# Reshaping a minibinder against a four helix bundle protein

The site on this four helix bundle protein from Acidobacteriota posed a mixed chemical problem. Hydrophobic side chains lay among small polar residues, charges and loop backbone, so a binder had to cover a greasy surface without stranding the polar groups around it.

Target sequence: MMSENPIVSKSFAFALRTVKLCRILADEHKEYTLSRELLSSGTNIGRYVKAAVSGESRESFVQNMGKALQQADITEYWLQLISFAQLLNENEYESIERDRKEIAKMLTNIVKTSRGKL

Starting binder, 73 residues: MIEILNMSAEEILRAVERYLERQGDGNYATRFLGQIARQLKQAIEDNDPDAQEEAIEIFFDFISEDEFVEYAE

In silico complex, binder last:
């Protein structure tokens, strides 16, 4: 049955896309340093989302969603750098950046609401 | 998303309330969705469509449209 939380499923799908891109960077471009950084930030988005939805406290939820958003912002930095270094063509960059931006927008709204007045 | 586009904010709120009634306690994410439902209710009472849309968007970050349809009546 559909029990999937969309923010969890979208961030997991993005993590998978990050893994595939980092494999290409390592295998085809022999780039290991930037790919390691991208892998970390890109997969940690989903890790922190999962921690947030599994936690029992408001503080844990807000903290982990905030960390997920931070990782989404860091991922933008690495994607831009990799694109400028010509290790990722414009179409591939635009495609993965579009996915990152959607997740970042979702996380921004969640974080703002979770920190709002109660 | 087509079925949800035909629902009023009040109908969405009712479906969300039915969803939450069936959820167990145990984590904050469920209580956060309760906060979203209260925000939607307030936005409806205020006749504030931007606030209604904001609440509805967040709700669907946590509940898939396929799951939601089961509570929409």
């Amino acid at each position: 049955m559909m029990s999937e939380n969309p923010i969890v499923s979208k961030s997991f799908a993005f993590a998978l896309r990050t893994v595939k891109l980092c494999r290409i960077l390592a295998d085809e471009h022999k780039e290991y340093t930037l790919s390691r950084e991208l892998l970390s930030s890109g997969t940690n988005i989903g890790r922190y989302v999962k921690a947030a939805v599994s936690g029992e406290s408001r503080e844990s939820f807000v903290q982990n969603m905030g960390k997920a958003l931070q990782q989404a912002d860091i991922t933008e930095y690495w994607l831009q750098l990799i694109s400028f270094a010509q290790l990722l063509n414009e179409n591939e960059y635009e495609s993965i950046e579009r996915d990152r931006k959607e997740i970042a927008k979702m996380l921004t709204n969640i974080v703002k609401t979770s920190r709002g007045k109660l | 998303m087509i079925e949800i586009l035909n629902m009023s904010a009040e109908e969405i709120l009712r479906a969300v309330e039915r969803y939450l009634e069936r959820q167990g306690d145990g984590n904050y994410a469920t209580r956060f969705l309760g906060q979203i439902a209260r925000q939607l209710k307030q936005a409806i009472e205020d006749n504030d469509p931007d606030a209604q849309e904001e609440a509805i968007e967040i709700f669907f970050d946590f509940i898939s449209e396929d799951e939601f349809v089961e509570y929409a009546e």

The starting design engaged the site through two helices. From helix 2, Y28 and R31 hydrogen-bonded to the backbone of target G55 and E56, respectively, while F32 lay against target F61, I110, T113 and S114. Helix 3 contributed I58, D61 and F62.

Each candidate was made from, and compared with, the best design so far, called the current lead. All structures and binding effects here came from computation, not experiment.

## Q39D and I58M

With Q39D in helix 2 and I58M in helix 3, the candidate ranked worse than the starting design. Binder Q39 had only grazed target T113, whereas I58 had rested on target N109 and T113. Methionine trades a compact, branched side chain for a flexible one, which may have loosened that fit, but the complex could not be modelled reliably and neither replacement could be singled out.

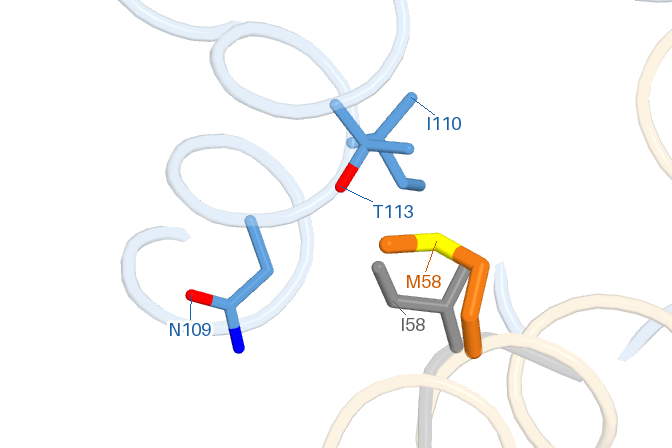
I58M beside target N109, I110 and T113, with the old side chain in gray, the new one in orange and target residues in blue. Here and below, any dashes link polar atoms that lie close in one sampled model; the text follows the consensus of the predictions, so the two can differ.

## I36L and F62D

Combining I36L and F62D was predicted to diminish binding sharply. Binder I36, in helix 2, had hardly reached target T113, but F62 had sat against a hydrophobic cluster of target I7, F61, M65 and I110. No dependable binding geometry emerged. Aspartate was the likelier cause, since it would put a charge where a ring had covered nonpolar surface.

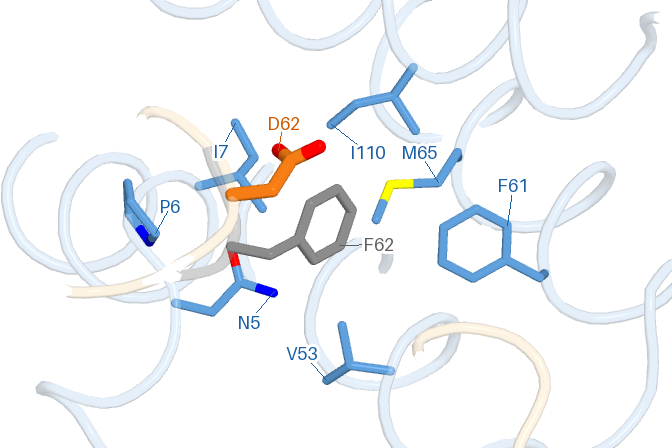
F62D among target residues including I7, F61, M65 and I110.

## N27T and F62N

The candidate carrying N27T and F62N was expected to be a far weaker binder. N27, in the loop before binder helix 2, had skimmed target residues V53 through E56. The new contacts were uncertain, but asparagine is neutral, so the result suggested that losing the large hydrophobic ring at binder position 62 was costly even without an added charge.

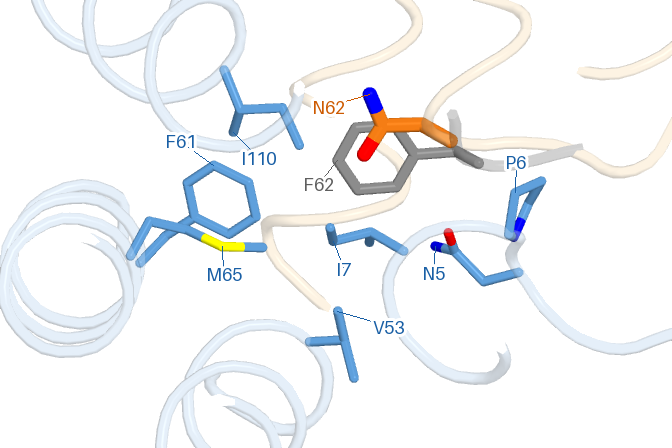
F62N with surrounding target residues, including I7, F61, M65 and I110.

## Y28W and F32Q

Y28W with F32Q ranked far worse. Both original helix 2 rings had touched target F61, and Y28 had also lain along target S57 and R58. The altered binder could not be placed with confidence. Tryptophan may have been too bulky, glutamine too polar, or both.

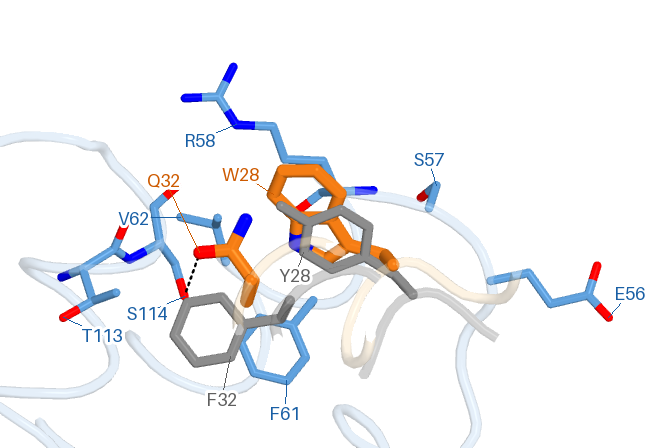
Y28W and F32Q near target residues including S57, R58, F61, T113 and S114.

## R31H and E67V

This candidate, with R31H and E67V, was predicted to bind worse, leaving the starting design as the current lead. Binder R31 had reached the backbone of target E56, while E67 in helix 4 had no consistent partner. The shorter histidine may have been unable to keep that hydrogen bond, although there was no trustworthy structure to confirm it.

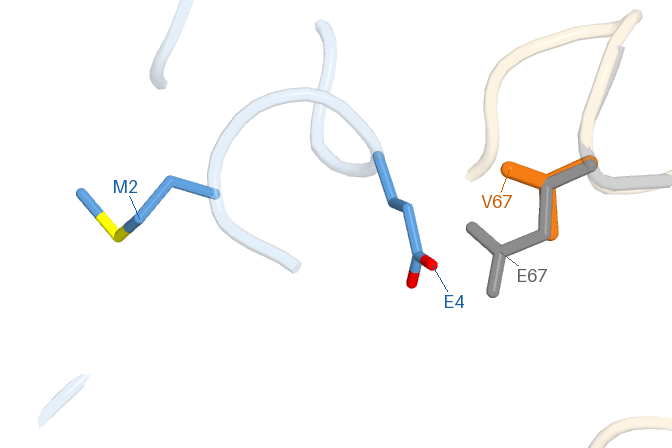
E67V alongside target M2 and E4.

## I36Q and D61H

Together, I36Q and D61H were predicted to boost binding, and both were carried forward. Binder Q36 settled against target T113, which isoleucine had only brushed. H61 kept the aspartate's backbone hydrogen bond to target I7 and its contact with target M106, then added packing on target N109 and I110 and a hydrogen bond to that same N109.

An imidazole offers both a flat face and polar nitrogens, which plausibly suited this partly greasy, partly polar patch, though the credit belonged to the pair. Elsewhere, binder A29 met target F61, binder E57 met target N109, and binder E54 formed a salt bridge with target K117. Binder F32 lost its contact with target I110.

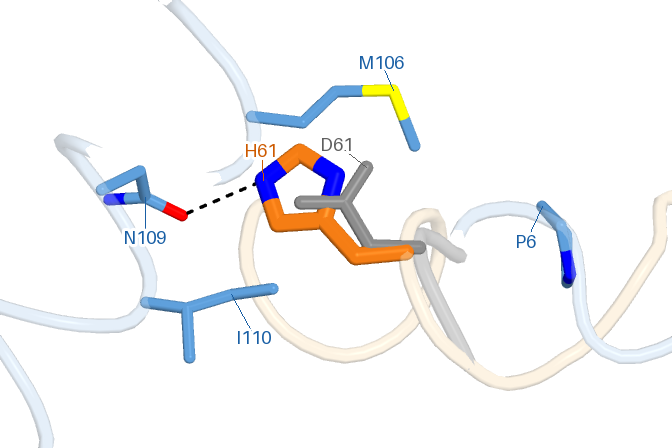
D61H next to target P6, M106, N109 and I110.

## N27H and R31N

Against the new current lead, N27H with R31N ranked far worse. Binder H27 gained packing on target S54, but N31 lost the arginine's hydrogen bond to the target E56 backbone and found no other partner. The bridge from binder E54 to target K117 also disappeared. As with R31H, the result was consistent with a need for arginine's reach.

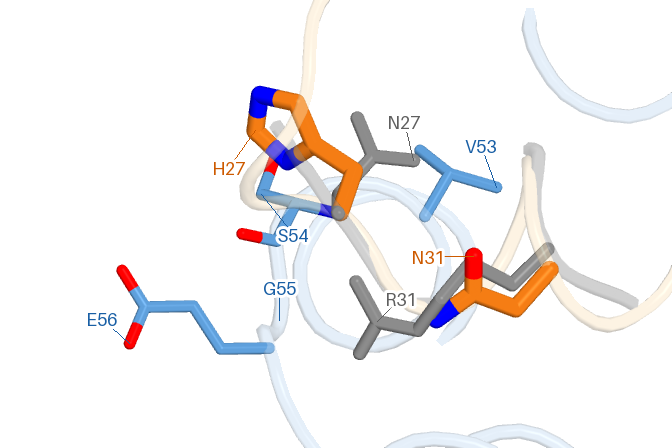
N27H and R31N beside target V53, S54, G55 and E56.

## N27S and H61L

A weaker binder was expected from N27S and H61L. Binder S27 remained at the fringe of the interface. L61 preserved the backbone bond to target I7 and packing on target M106 and I110, but gave up both interactions with target N109. Binder E57 also lost target N109, and binder I58 lost target I110. Leucine seemed to supply only the nonpolar half of what histidine had offered.

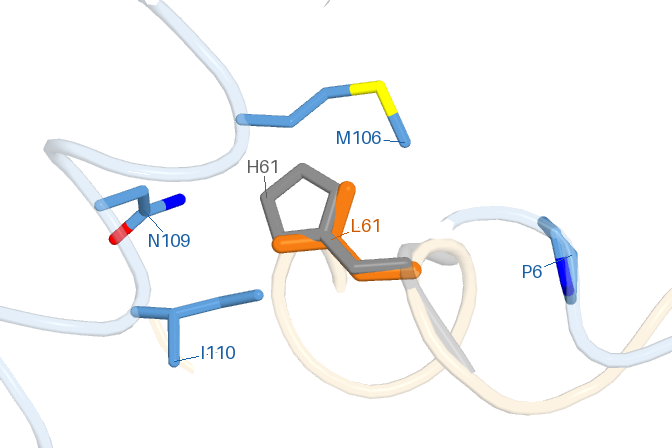
H61L with target P6, M106, N109 and I110.

## I58Q and D66N

The replacements I58Q and D66N were predicted to diminish binding. Binder Q58 hydrogen-bonded to target N109 and T113, but of isoleucine's packing on target N109, I110 and T113 it retained only the last. In helix 4, N66 lost a faint contact with target E4. Binder Q36 also left target T113, and binder E54 lost its salt bridge. The new hydrogen bonds may not have repaid the lost packing, since an amide must shed water to form them.

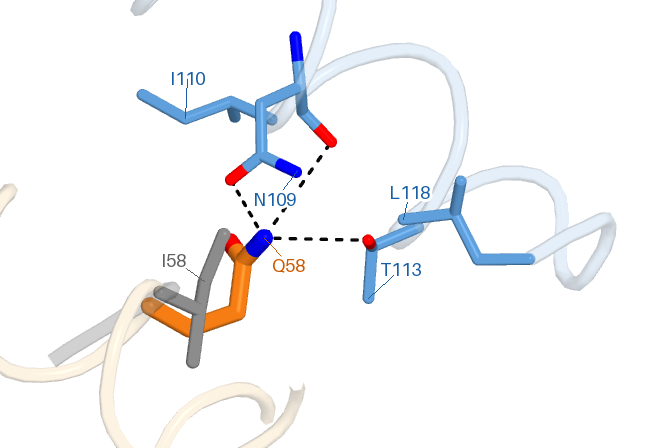
I58Q near target N109, I110, T113 and L118.

## N27Y and H61V

With N27Y and H61V, the design ranked worse than the current lead. Binder Y27 leaned on target S54, and V61 kept its backbone bond while touching target I7, M106 and I110. Like leucine, however, valine left target N109 unengaged, again suggesting that histidine's polar contact mattered. Binder E54, E57 and I58 also lost their respective contacts with target K117, N109 and T113.

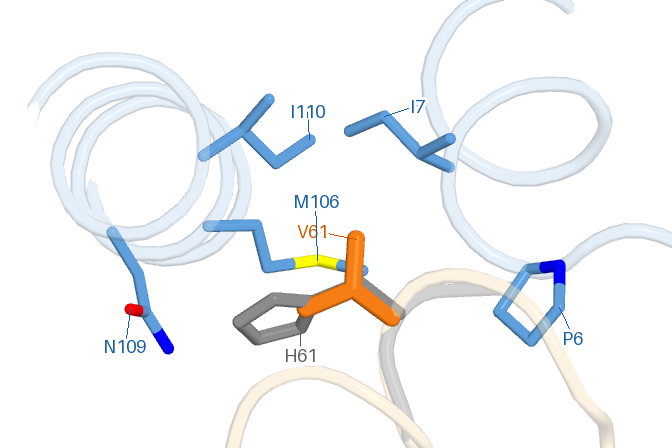
H61V among target P6, I7, M106, N109 and I110.

## N27T and Q39D

The candidate with N27T and Q39D was predicted to bind far better and became the current lead. Binder T27 skimmed the same target residues as asparagine had. D39, replacing a glutamine with no steady partner, formed a salt bridge with target K117. Binder F32 and Q35 now packed against that lysine too, and binder Y28 gained a hydrogen bond to the backbone of target L118. In exchange, binder E54 gave up target K117 and binder Q36 left target T113.

The carboxylate may have held the lysine where helix 2 could gather up the target's C-terminal end, although a contribution from threonine could not be excluded. Each replacement had earlier appeared in a poorer candidate, with a different partner and background, so a pair's result had been a weak guide to its members.

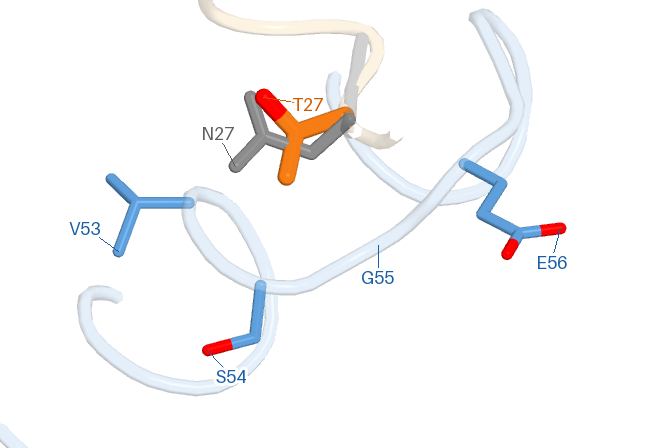
N27T alongside target V53, S54, G55 and E56.

## I58M and E67A

I58M plus E67A ranked far worse than this current lead. Binder M58 touched the same target residues as isoleucine, and A67 removed a negative charge that had sat close to target E4. Yet binder Y28 lost its bond to target L118, and binder F32 and Q35 came away from target K117. The damage seemed to lie at the target's C-terminal end, and the local contacts did not explain why.

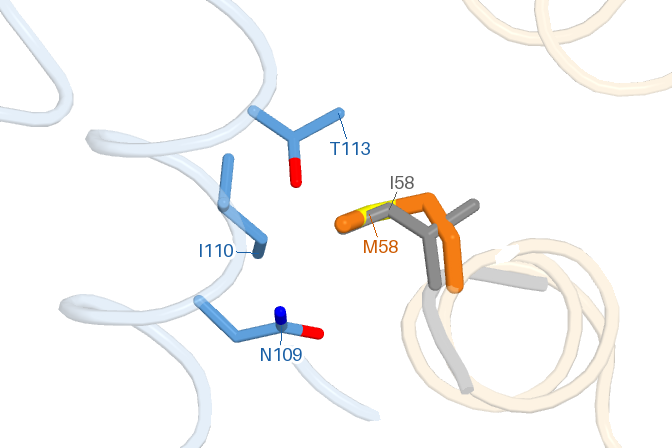
I58M against target N109, I110 and T113.

## L20I and E67A

Pairing L20I with E67A was predicted to diminish binding greatly. Position 20, in binder helix 1, made no lasting target contact with either side chain, and A67 again only grazed target E4. Binder Q36 regained target T113, but binder Y28 and Q35 both lost hydrogen bonds to the target L118 backbone. How either replacement caused this was unclear. Relieving the apparent repulsion at binder position 67 had not been enough in either pairing.

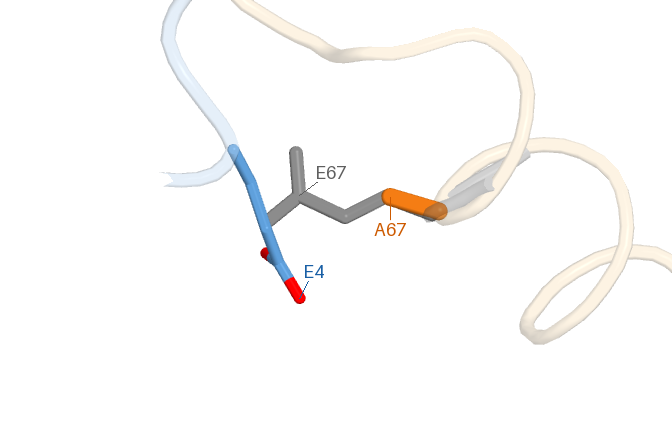
E67A beside target E4.

## T27G and H61A

T27G and H61A gave what was expected to be a much weaker binder. Binder A61 kept the backbone bond to target I7 and packing on target I110, but lost target M106 and N109. G27 brushed only target G55 and E56, and may have made its loop floppier. Binder E57 gained a hydrogen bond to target N109 and binder F62 reached target N5, but binder Y28 lost its bond to target L118, and binder F32 and Q35 lost target K117.

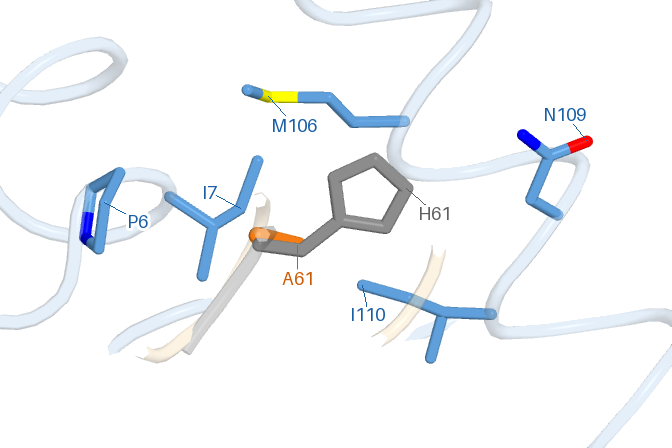
H61A with target P6, I7, M106, N109 and I110.

## F32S and I58N

The design bearing F32S and I58N was predicted to bind far worse. Binder F32 had spanned target F61, T113, S114 and K117, while I58 had covered target N109, I110 and T113. No convincing arrangement of the complex was found, plausibly because two polar side chains had replaced nonpolar packing on both contact helices at once.

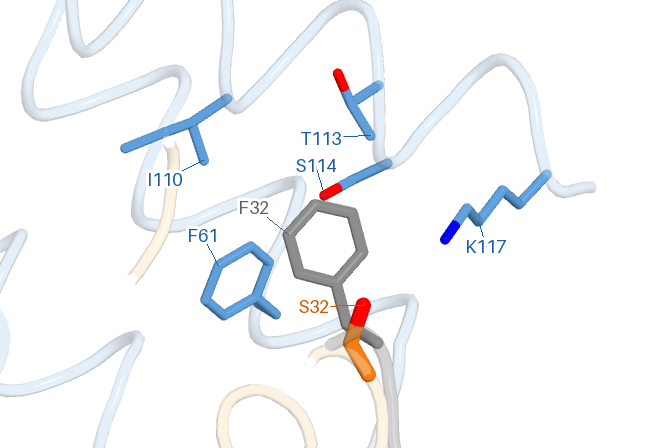
F32S amid target F61, I110, T113, S114 and K117.

## F32G and E67R

F32G with E67R ranked far worse. Arginine could in principle have complemented target E4, but the model was too uncertain to show any such pairing. Glycine removed the ring that had lain between target F61 and K117, and it tends to destabilize helices, which made it the more probable cause.

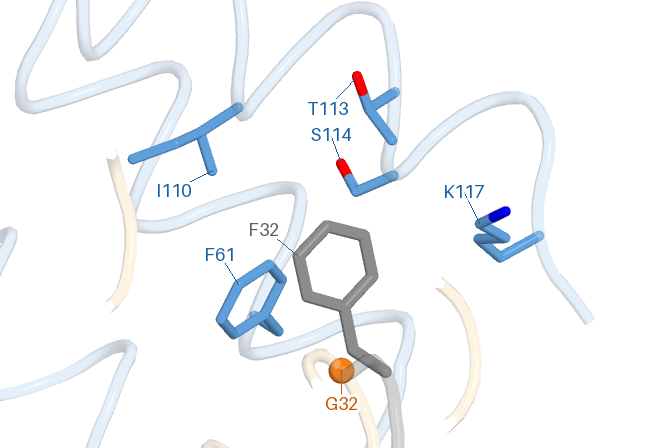
F32G, laid onto the earlier design's pose, with target F61, I110, T113, S114 and K117.

## F32I and F62T

Much weaker binding was predicted for F32I with F62T, so the current lead stayed in place. Both phenylalanines had contacted target F61, one from each contact helix, and without them the binder had no reliable placement. Isoleucine is still hydrophobic, but neither it nor threonine offers a broad aromatic face. Their separate effects could not be distinguished.

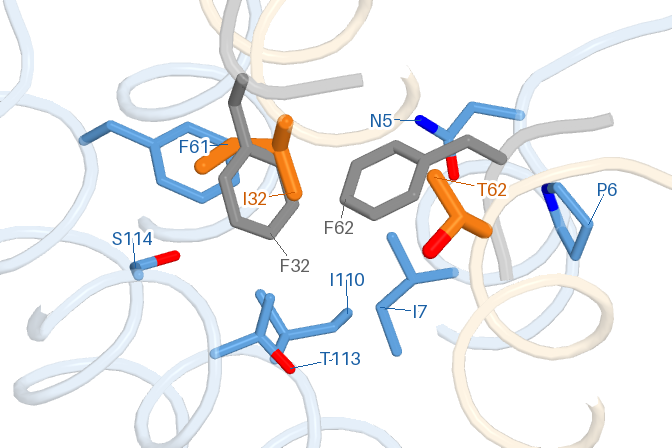
F62T and F32I near target residues including I7, F61, I110, T113 and S114.

## The resulting design and what the target favored

The best design carried N27T, I36Q, Q39D and D61H. It ranked far better than the starting design, and its interface was predicted with confidence.

Final sequence: MIEILNMSAEEILRAVERYLERQGDGTYATRFLGQQARDLKQAIEDNDPDAQEEAIEIFFHFISEDEFVEYAE

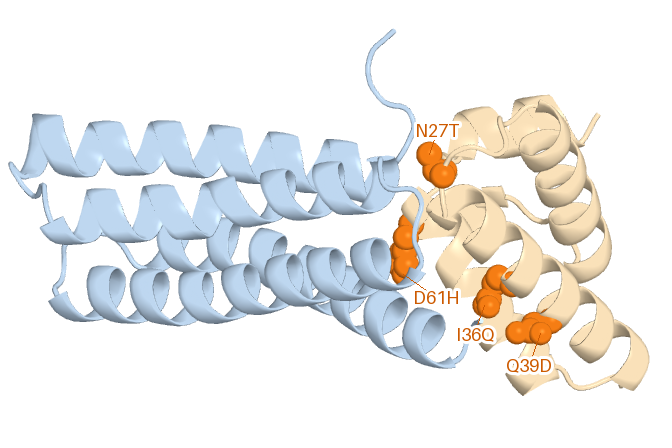
The whole final complex, with the target in pale blue, the binder in pale orange and the side chains changed from the start as orange spheres.

The predictions favored a nonpolar center, with phenylalanines at binder positions 32 and 62 against target F61 and its neighbors, and isoleucine at position 58 against target N109, I110 and T113. Every candidate lacking either ring ranked far worse. Because all replacements came in pairs, preferences at single positions remained inferences.

Around that center, the predictions favored polar groups with specific partners. Arginine at binder position 31 reached the target E56 backbone, and histidine at binder position 61 both packed against and hydrogen-bonded to target N109. Aspartate at binder position 39 paired with target K117, which binder Q36 also hydrogen-bonded, while binder Y28 and Q35 held the backbone of target L118. Threonine at binder position 27 was compatible with all this but made little contact itself.

The changes to avoid, by these predictions, were small or polar residues in place of the binder's phenylalanines, shorter side chains at 31, flexible or polar ones at 58, and purely aliphatic ones at 61, along with any replacement, however peripheral, that loosened the hold on target K117 and L118.